# A minibinder against an integron-associated effector binding protein

A tyrosine on a target loop, just ahead of an exposed strand edge, was the landmark of this site, with binder side chains gathered around it. The target was an integron-associated effector binding protein domain-containing protein from Thermodesulfobacteriota, possibly a single domain of it.

Target sequence: MARKKLEESEYEAYFDSLSKGMKEQVAEIEVMAVGIMDKEQTGWIPCYGISYDPPEKTISIMCEYIDHNIKKPREVWVKESDSGIAAIEITGAEGYIHLLKFKEPVAI

Starting binder, 65 residues: GYRLLRAYHERIRAAASEENRPLVSIARMAVVFRGSDDVEIRVNPRGYPRLERFYRAFREFAARN

Predicted complex (target, then binder):
């Protein structure tokens, strides 16, 4: 399983493409910050898409119960498997680490 | 504080049905990040009134403690 760092210029198109593969997807969002908080997690919930708005520099993860918005992300790493994208790791401006895990890999 | 909210969460979660436990976790998470400039979690109350009730309970607890 490989990790690939995305450049900011790639976020919008990459997330739009990934979202097209997210039919009936279930995901879990985890957020942590070492020394500040324990890991917080949503549990596995229906997940509908992920997007990036370049003018506002905001990543949005859209799930059944919540919209999870991350402003001014510093790094985005995707975890690739043989059958698709298994997870996305996003480092926020204040050092929060967000992990979006897919129950099944998302085909691109 | 964060530790008091976590202890309150565990009491609410332990009493909740299995169906409601993810909603309790989501509601707490939304309260944890209410003051963040970098993270915004919007809970969708329209189709999920139990989620709104959990969110309000955690928010009120945080305000008092």
């Amino acid at each position: 399983m490989a990790r690939k760092k995305l450049e900011e210029s790639e976020y919008e198109a990459y997330f739009d493409s990934l979202s097209k593969g997210m039919k009936e997807q279930v995901a879990e969002i985890e957020v942590m910050a070492v020394g500040i908080m324990d890991k917080e997690q949503t549990g596995w919930i229906p997940c509908y898409g992920i997007s990036y708005d370049p003018p506002e520099k905001t990543i949005s993860i859209m799930c059944e119960y919540i919209d999870h918005n991350i402003k001014k992300p510093r790094e985005v790493w995707v975890k690739e498997s043989d059958s698709g994208i298994a997870a996305i790791e996003i480092t926020g401006a204040e050092g929060y680490i967000h992990l979006l895990k897919f129950k099944e890999p998302v085909a691109i | 504080g964060y530790r008091l909210l976590r202890a309150y969460h565990e009491r609410i979660r332990a009493a909740a049905s299995e169906e409601n436990r993810p909603l309790v976790s989501i509601a707490r998470m939304a309260v944890v990040f209410r003051g963040s400039d970098d993270v915004e979690i919007r809970v969708n109350p329209r189709g999920y009134p139990r989620l709104e009730r959990f969110y309000r309970a955690f928010r009120e607890f945080a305000a008092r403690n």

All structures and outcomes here were predicted by a model and, however plausible, were not checked by experiment.

At the start, the binder's strand paired with the target's backbone from Tyr65 to Lys71. Its second helix lay across target Val31, Thr42, Ile66 and their neighbours, and its first helix reached the acidic target loop carrying Met37, Asp38 and Glu40. Every swap was made in the binder, and each round was compared with the parent sequence, meaning the best design up to that point.

## The strand and the loop before it

Round 1 combined D38L and V39G. Binder Asp38 had made a backbone hydrogen bond with target Lys71, rested against Ala93 and Glu94, and bonded to the Glu94 backbone. Binder Val39 had lain against target Tyr96 and His98. The pair scored far below the parent sequence, and the model could not place the binder reliably. Glycine removes a side chain and favors strands poorly, which may have loosened the pairing, although the leucine could have contributed too.

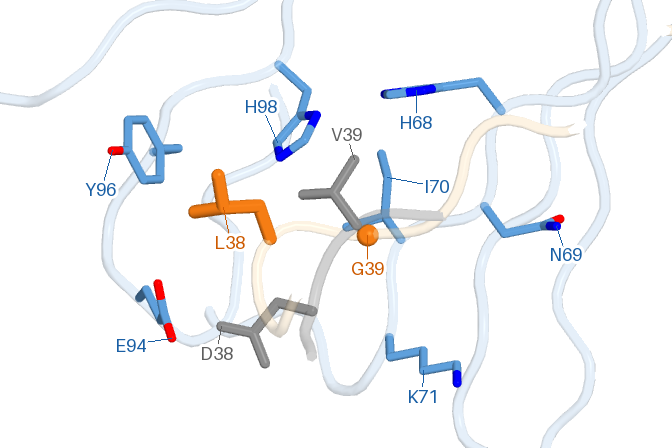
D38L and V39G near target Lys71, Glu94, Tyr96 and His98, with old side chains in gray, new ones in orange and target residues in blue. In every panel, a dashed line is a polar contact in that particular model; the text follows the consensus of the predictions, so the two can differ.

Round 2 tried V43S, at a strand valine that only grazed target Tyr65 and Ile66. Predicted affinity was essentially unchanged, and the swap was not kept. Serine grazed the same residues, with some contacts shifting along the second helix, so this side chain seemed to contribute little.

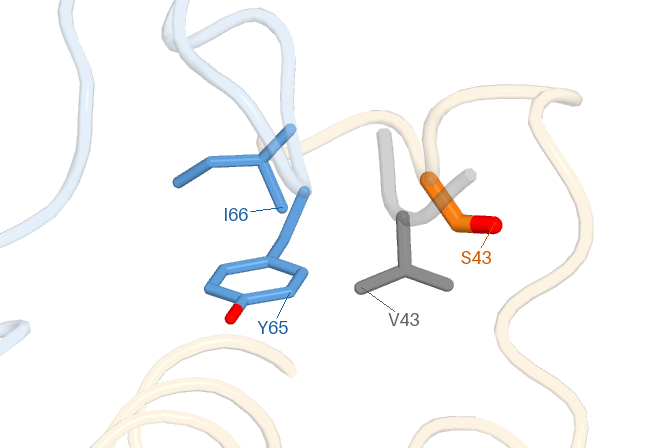
V43S beside target Tyr65 and Ile66.

## The helices and the acidic loop

Round 3 made H9Y in the first helix, where the histidine had no lasting contact with the target. The swap was favored by the calculation and entered the parent sequence. Tyrosine made no lasting contact either, while binder Phe33 moved from target Met37 to Glu40. The contacts did not explain the gain.

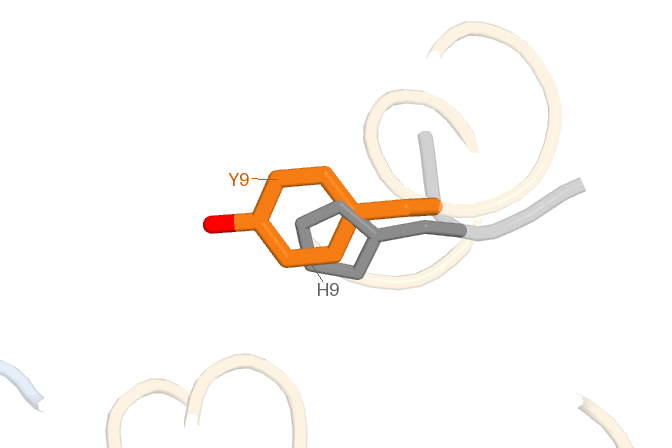
H9Y, with no target residue near enough to be drawn.

Round 4 paired R6Y with L23F. In the current parent, binder Arg6 only brushed target Asp38, Lys39 and Glu40, and binder Leu23 leaned on target Tyr65. The variant scored level with the parent sequence and was set aside. The new tyrosine lay against target Asp38 and the phenylalanine against Tyr65, so the rings apparently fitted without a net benefit.

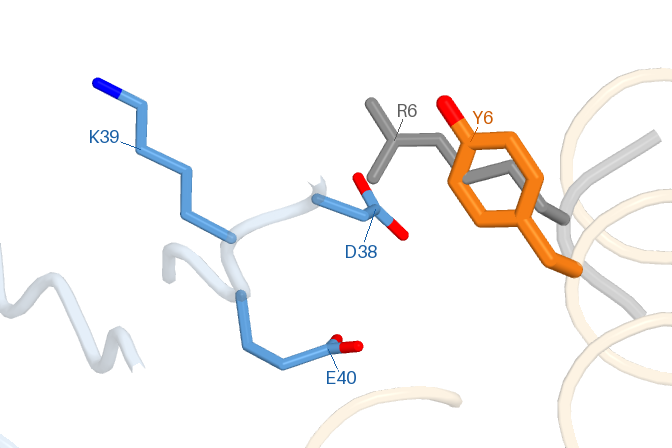
R6Y beside target Asp38, Lys39 and Glu40.

Round 5 brought R28F in the second helix and E40D in the strand. Binder Arg28 had formed a salt bridge with target Glu40, while the binder's own Glu40 had hydrogen-bonded to target Asn69. Predicted affinity was far higher, and both swaps were carried forward. Phe28 lay against target Glu40, and binder Asp40 kept the backbone pairing with Asn69. Binder Arg6 also settled against target Glu40, and binder Phe33 returned to Met37. A ring covering the glutamate's carbon chain may have been worth more than an exposed salt bridge, but this round did not separate the swaps.

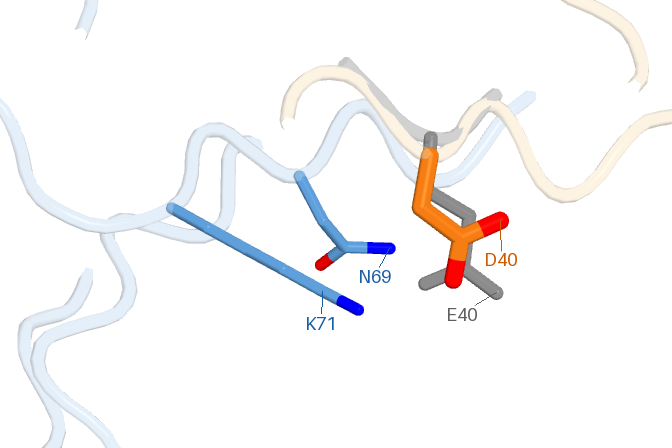
E40D beside target Asn69 and Lys71.

## The flanks of the interface

Round 6 joined Y2F to D38L. Binder Tyr2 had rested on target Met37 and hydrogen-bonded to Glu40 and the Asp38 backbone in the same loop. Binder Asp38 had paired with target Lys71 and touched Ala93, close to the like charge of Glu94. The predicted effect was strongly negative. Phe2 lost the hydrogen bonds and scarcely reached Met37, whereas Leu38 kept the pairing and contacted target Ala93, Glu94 and Tyr96. The missing hydroxyl was the more visible defect, though a cost from the leucine could not be excluded.

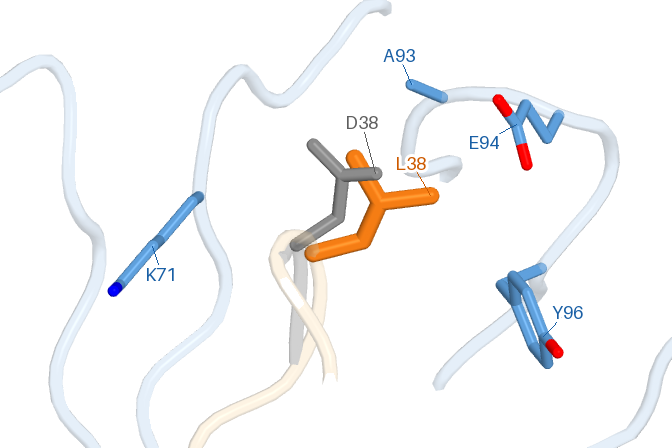
D38L among target Lys71, Ala93, Glu94 and Tyr96.

Round 7 tested R6K with Y48T. Binder Arg6 had formed salt bridges with target Asp38 and Glu40. Tyr48, in a binder loop, had lain against target Glu64 and Tyr65 and hydrogen-bonded to Glu64. The predicted effect was neutral, and the parent sequence stood. Lysine preserved the salt bridges, while threonine retained only the Tyr65 contact. Either positive side chain seemed to serve at position 6, and the bond to Glu64 looked dispensable.

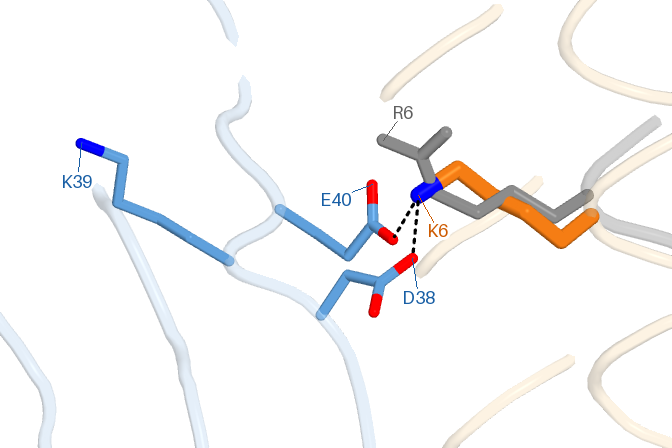
R6K beside target Asp38, Lys39 and Glu40.

Round 8 applied F28R and Y48F, replacing the ring on target Glu40 and the tyrosine on target Glu64 and Tyr65. This variant was expected to be a far weaker binder. Arg28 regained its salt bridge, and Phe48 kept its packing without the hydrogen bond. Meanwhile binder Tyr2 lost its hold on target Met37 and the Asp38 backbone. Since round 7 had tolerated losing the Glu64 bond, the return to arginine was the likelier cause.

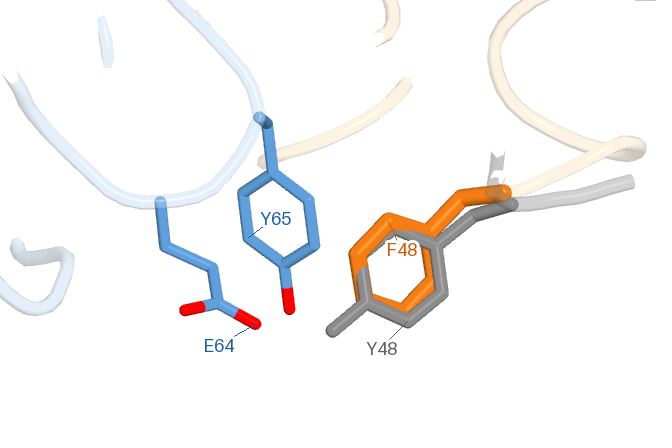
Y48F beside target Glu64 and Tyr65.

## The middle of the strand

Round 9 made D40S alone, where the binder's aspartate had paired through the backbone with target Asn69. It scored below the parent sequence. Serine made the same hydrogen bonds, so the contacts offered no explanation. A negative charge near target Lys71 may have been useful, although no salt bridge was seen there.

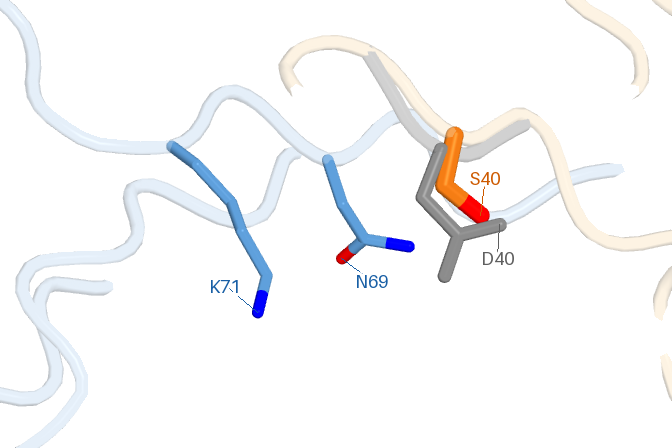
D40S beside target Asn69 and Lys71.

Round 10 shortened the next binder residue with I41V. The isoleucine had touched target Ile66 and His68. Predicted affinity stayed about the same, and isoleucine was retained. Valine still reached Ile66 but no longer His68, suggesting that the latter contact mattered little at this position.

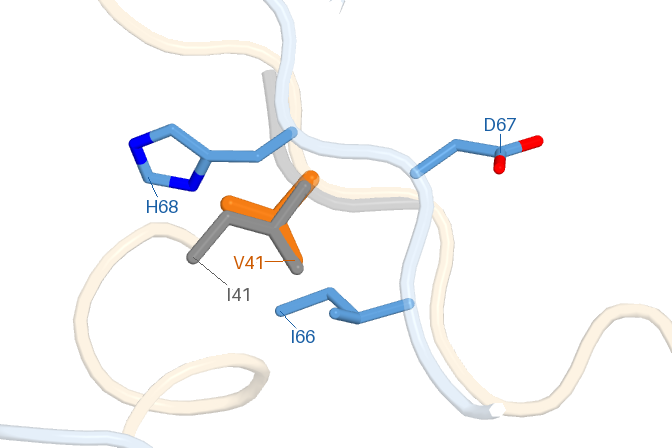
I41V beside target Ile66, Asp67 and His68.

## The contact faces of the helices

Round 11 combined Y2F with L23R. Binder Tyr2 had gripped target Met37, Asp38 and Glu40, and binder Leu23 had sat on target Tyr65. The pair was heavily disfavored by the calculation. Phe2 shifted to target Ile36 without hydrogen bonds, while Arg23 still lay on Tyr65. A new bond from binder Tyr9 to target Glu40 evidently did not compensate. The lost hydroxyl was again a suspect, as was a charge placed at a formerly hydrophobic contact.

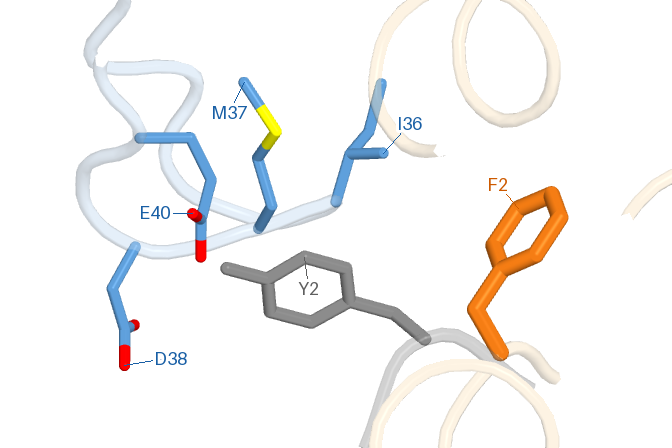
Y2F near target Ile36, Met37, Asp38 and Glu40.

Round 12 introduced I26Y and Y48A. Binder Ile26 had nestled among target Thr42, Ile45, Tyr65 and Ile66, and binder Tyr48 had met target Glu64 and Tyr65. Predicted affinity was lower. Tyr26 kept the isoleucine's partners except Tyr65, Ala48 made no stable contact, and the first helix rearranged on the acidic loop. Both swaps withdrew packing from target Tyr65, a plausible shared reason for the decline.

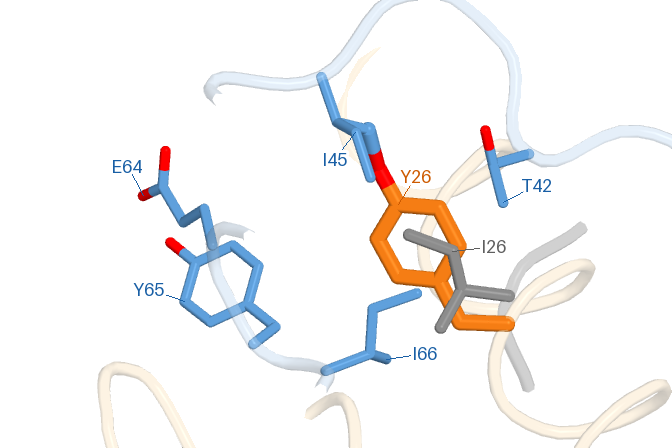
I26Y among target Thr42, Ile45, Tyr65 and Ile66.

Round 13 changed only the binder tyrosine that held target Met37, Asp38 and Glu40, through Y2L. The predicted effect was negative. Leucine found no lasting partner, and binder Arg6 lost its salt bridge to target Asp38. Together with the Y2F variants, this suggested that the loop suited both the reach of a ring and a hydroxyl at its tip.

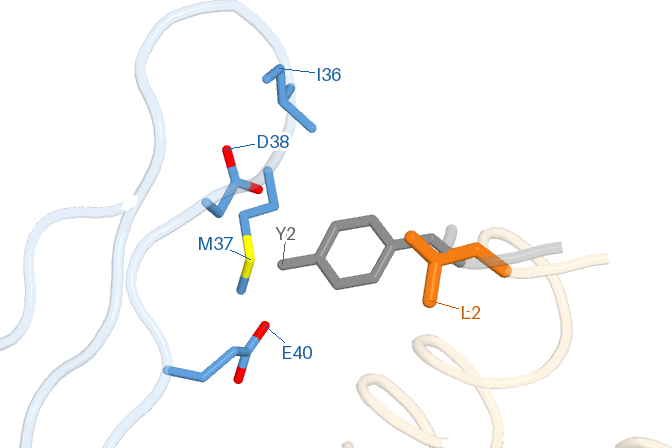
Y2L near target Ile36, Met37, Asp38 and Glu40.

Round 14 made F28Y and M29T. Binder Phe28 had covered target Glu40, and binder Met29 had stretched across target Val31, Glu40, Gln41 and Thr42. The variant scored far below the parent sequence. Tyr28 kept its packing and added a hydrogen bond to Glu40, but Thr29 merely skimmed Glu40 and Gln41. The short, branched threonine probably could not fill methionine's space, and it suits a helix less well, though neither swap was tested alone.

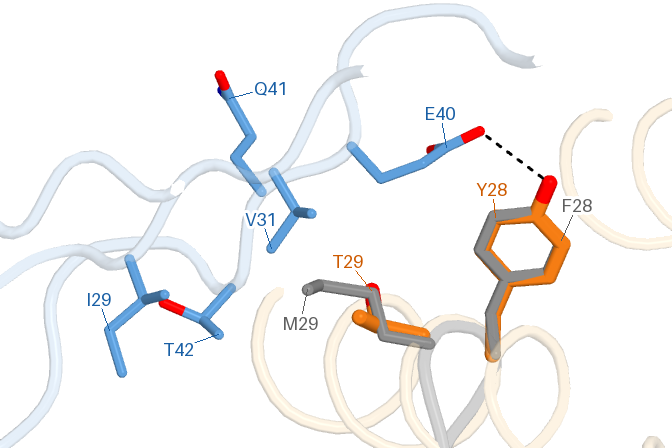
F28Y and M29T near target Val31, Glu40, Gln41 and Thr42.

Round 15 put F28D and M29R at the same positions, replacing the ring on target Glu40 and the methionine that reached target Val31. Predicted affinity was far lower. No dependable bound arrangement emerged, so new contacts could not be read. Aspartate may have repelled target Glu40, and arginine may have carried a charge into a partly buried spot.

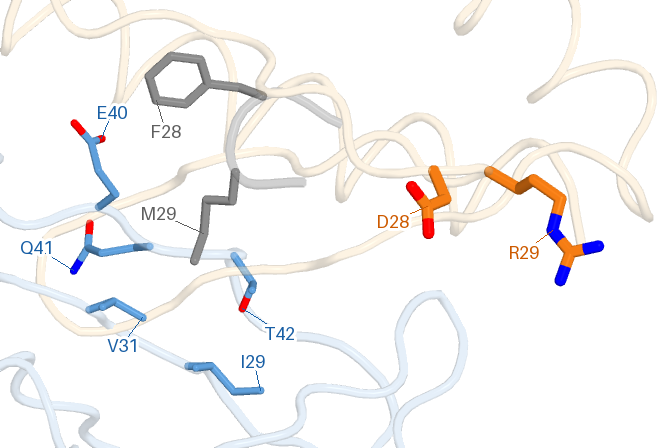
F28D and M29R, laid onto the earlier design's pose, near target Val31, Glu40, Gln41 and Thr42.

## Around target Ile66 and Asp67

Round 16 paired I26V with N44H. Binder Ile26 had contacted target Thr42, Ile45, Tyr65 and Ile66, while binder Asn44, just past the strand, had made only a backbone hydrogen bond with Tyr65. The variant was expected to be a stronger binder and became the parent sequence. Val26 retained Thr42 and Ile66. His44 kept the backbone bond, lay against target Tyr65, Ile66 and Asp67, and hydrogen-bonded to Asp67. Histidine's polar ring offered the more obvious explanation, but the valine's share remained unknown.

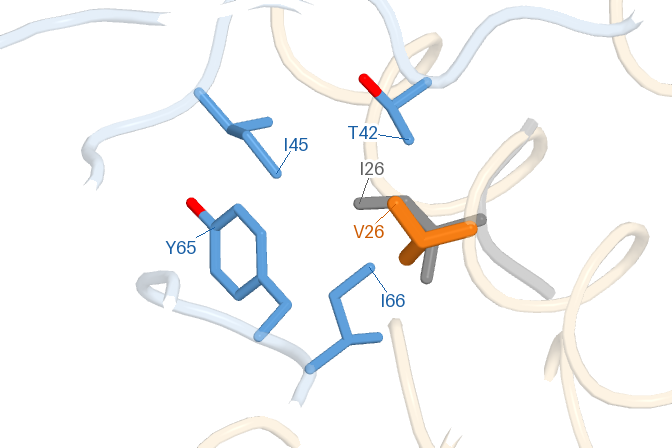
I26V among target Thr42, Ile45, Tyr65 and Ile66.

Round 17 tried R3K with R42M. Arg3, in the binder's first helix, had formed a salt bridge with target Asp38, and binder Arg42 had paired through the backbone with target Asp67. The swaps were disfavored by the calculation. Lys3 lost touch with the target, while Met42 kept the pairing. Lysine may have been too short for the bridge, and removing a positive charge near Asp67 may also have cost something.

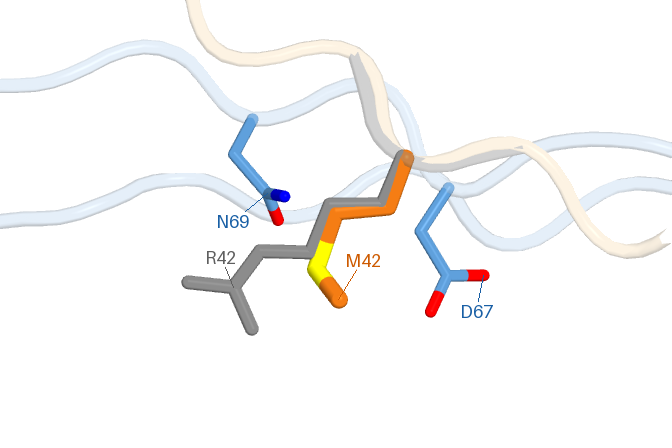
R42M beside target Asp67 and Asn69.

## The whole interface

The best design came from round 16 and carried H9Y, I26V, R28F, E40D and N44H. It scored far above the starting binder, and its interface was modelled with confidence.

Final sequence: GYRLLRAYYERIRAAASEENRPLVSVAFMAVVFRGSDDVDIRVHPRGYPRLERFYRAFREFAARN

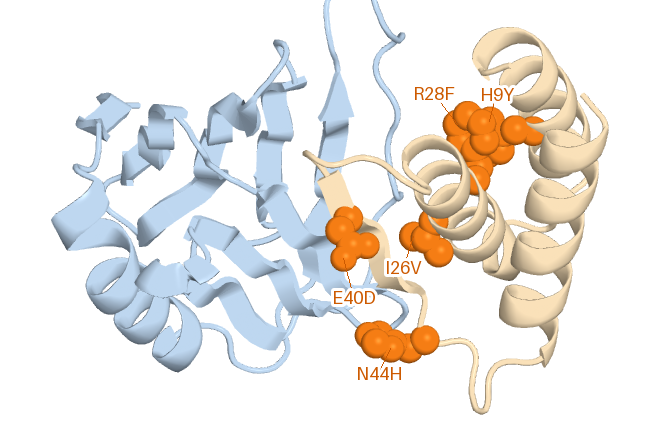
The whole final complex, with the target in pale blue, the binder in pale orange and the side chains that differ from the start as orange spheres.

The predictions favored a binder that paired its backbone with the target from Tyr65 to Lys71 while also holding the acidic loop. Along the pairing, the favored design had valine at binder position 39, aspartate rather than serine at 40, and histidine at 44 reaching target Asp67, with isoleucine or valine serving equally at 41. Target Tyr65 accepted varied cover from binder positions 23 and 48, and a compact aliphatic side chain suited position 26.

At the acidic loop, the predictions favored tyrosine at binder position 2, arginine at 3, either arginine or lysine at 6, phenylalanine at 28 and a long, flexible, nonpolar methionine at 29. Many of these preferences rested on paired swaps and so remained inferences. On that evidence, the changes to avoid were removing the hydroxyl at binder position 2, placing charges at 28 and 29, shortening 29, putting glycine in the strand, and stripping packing from target Tyr65.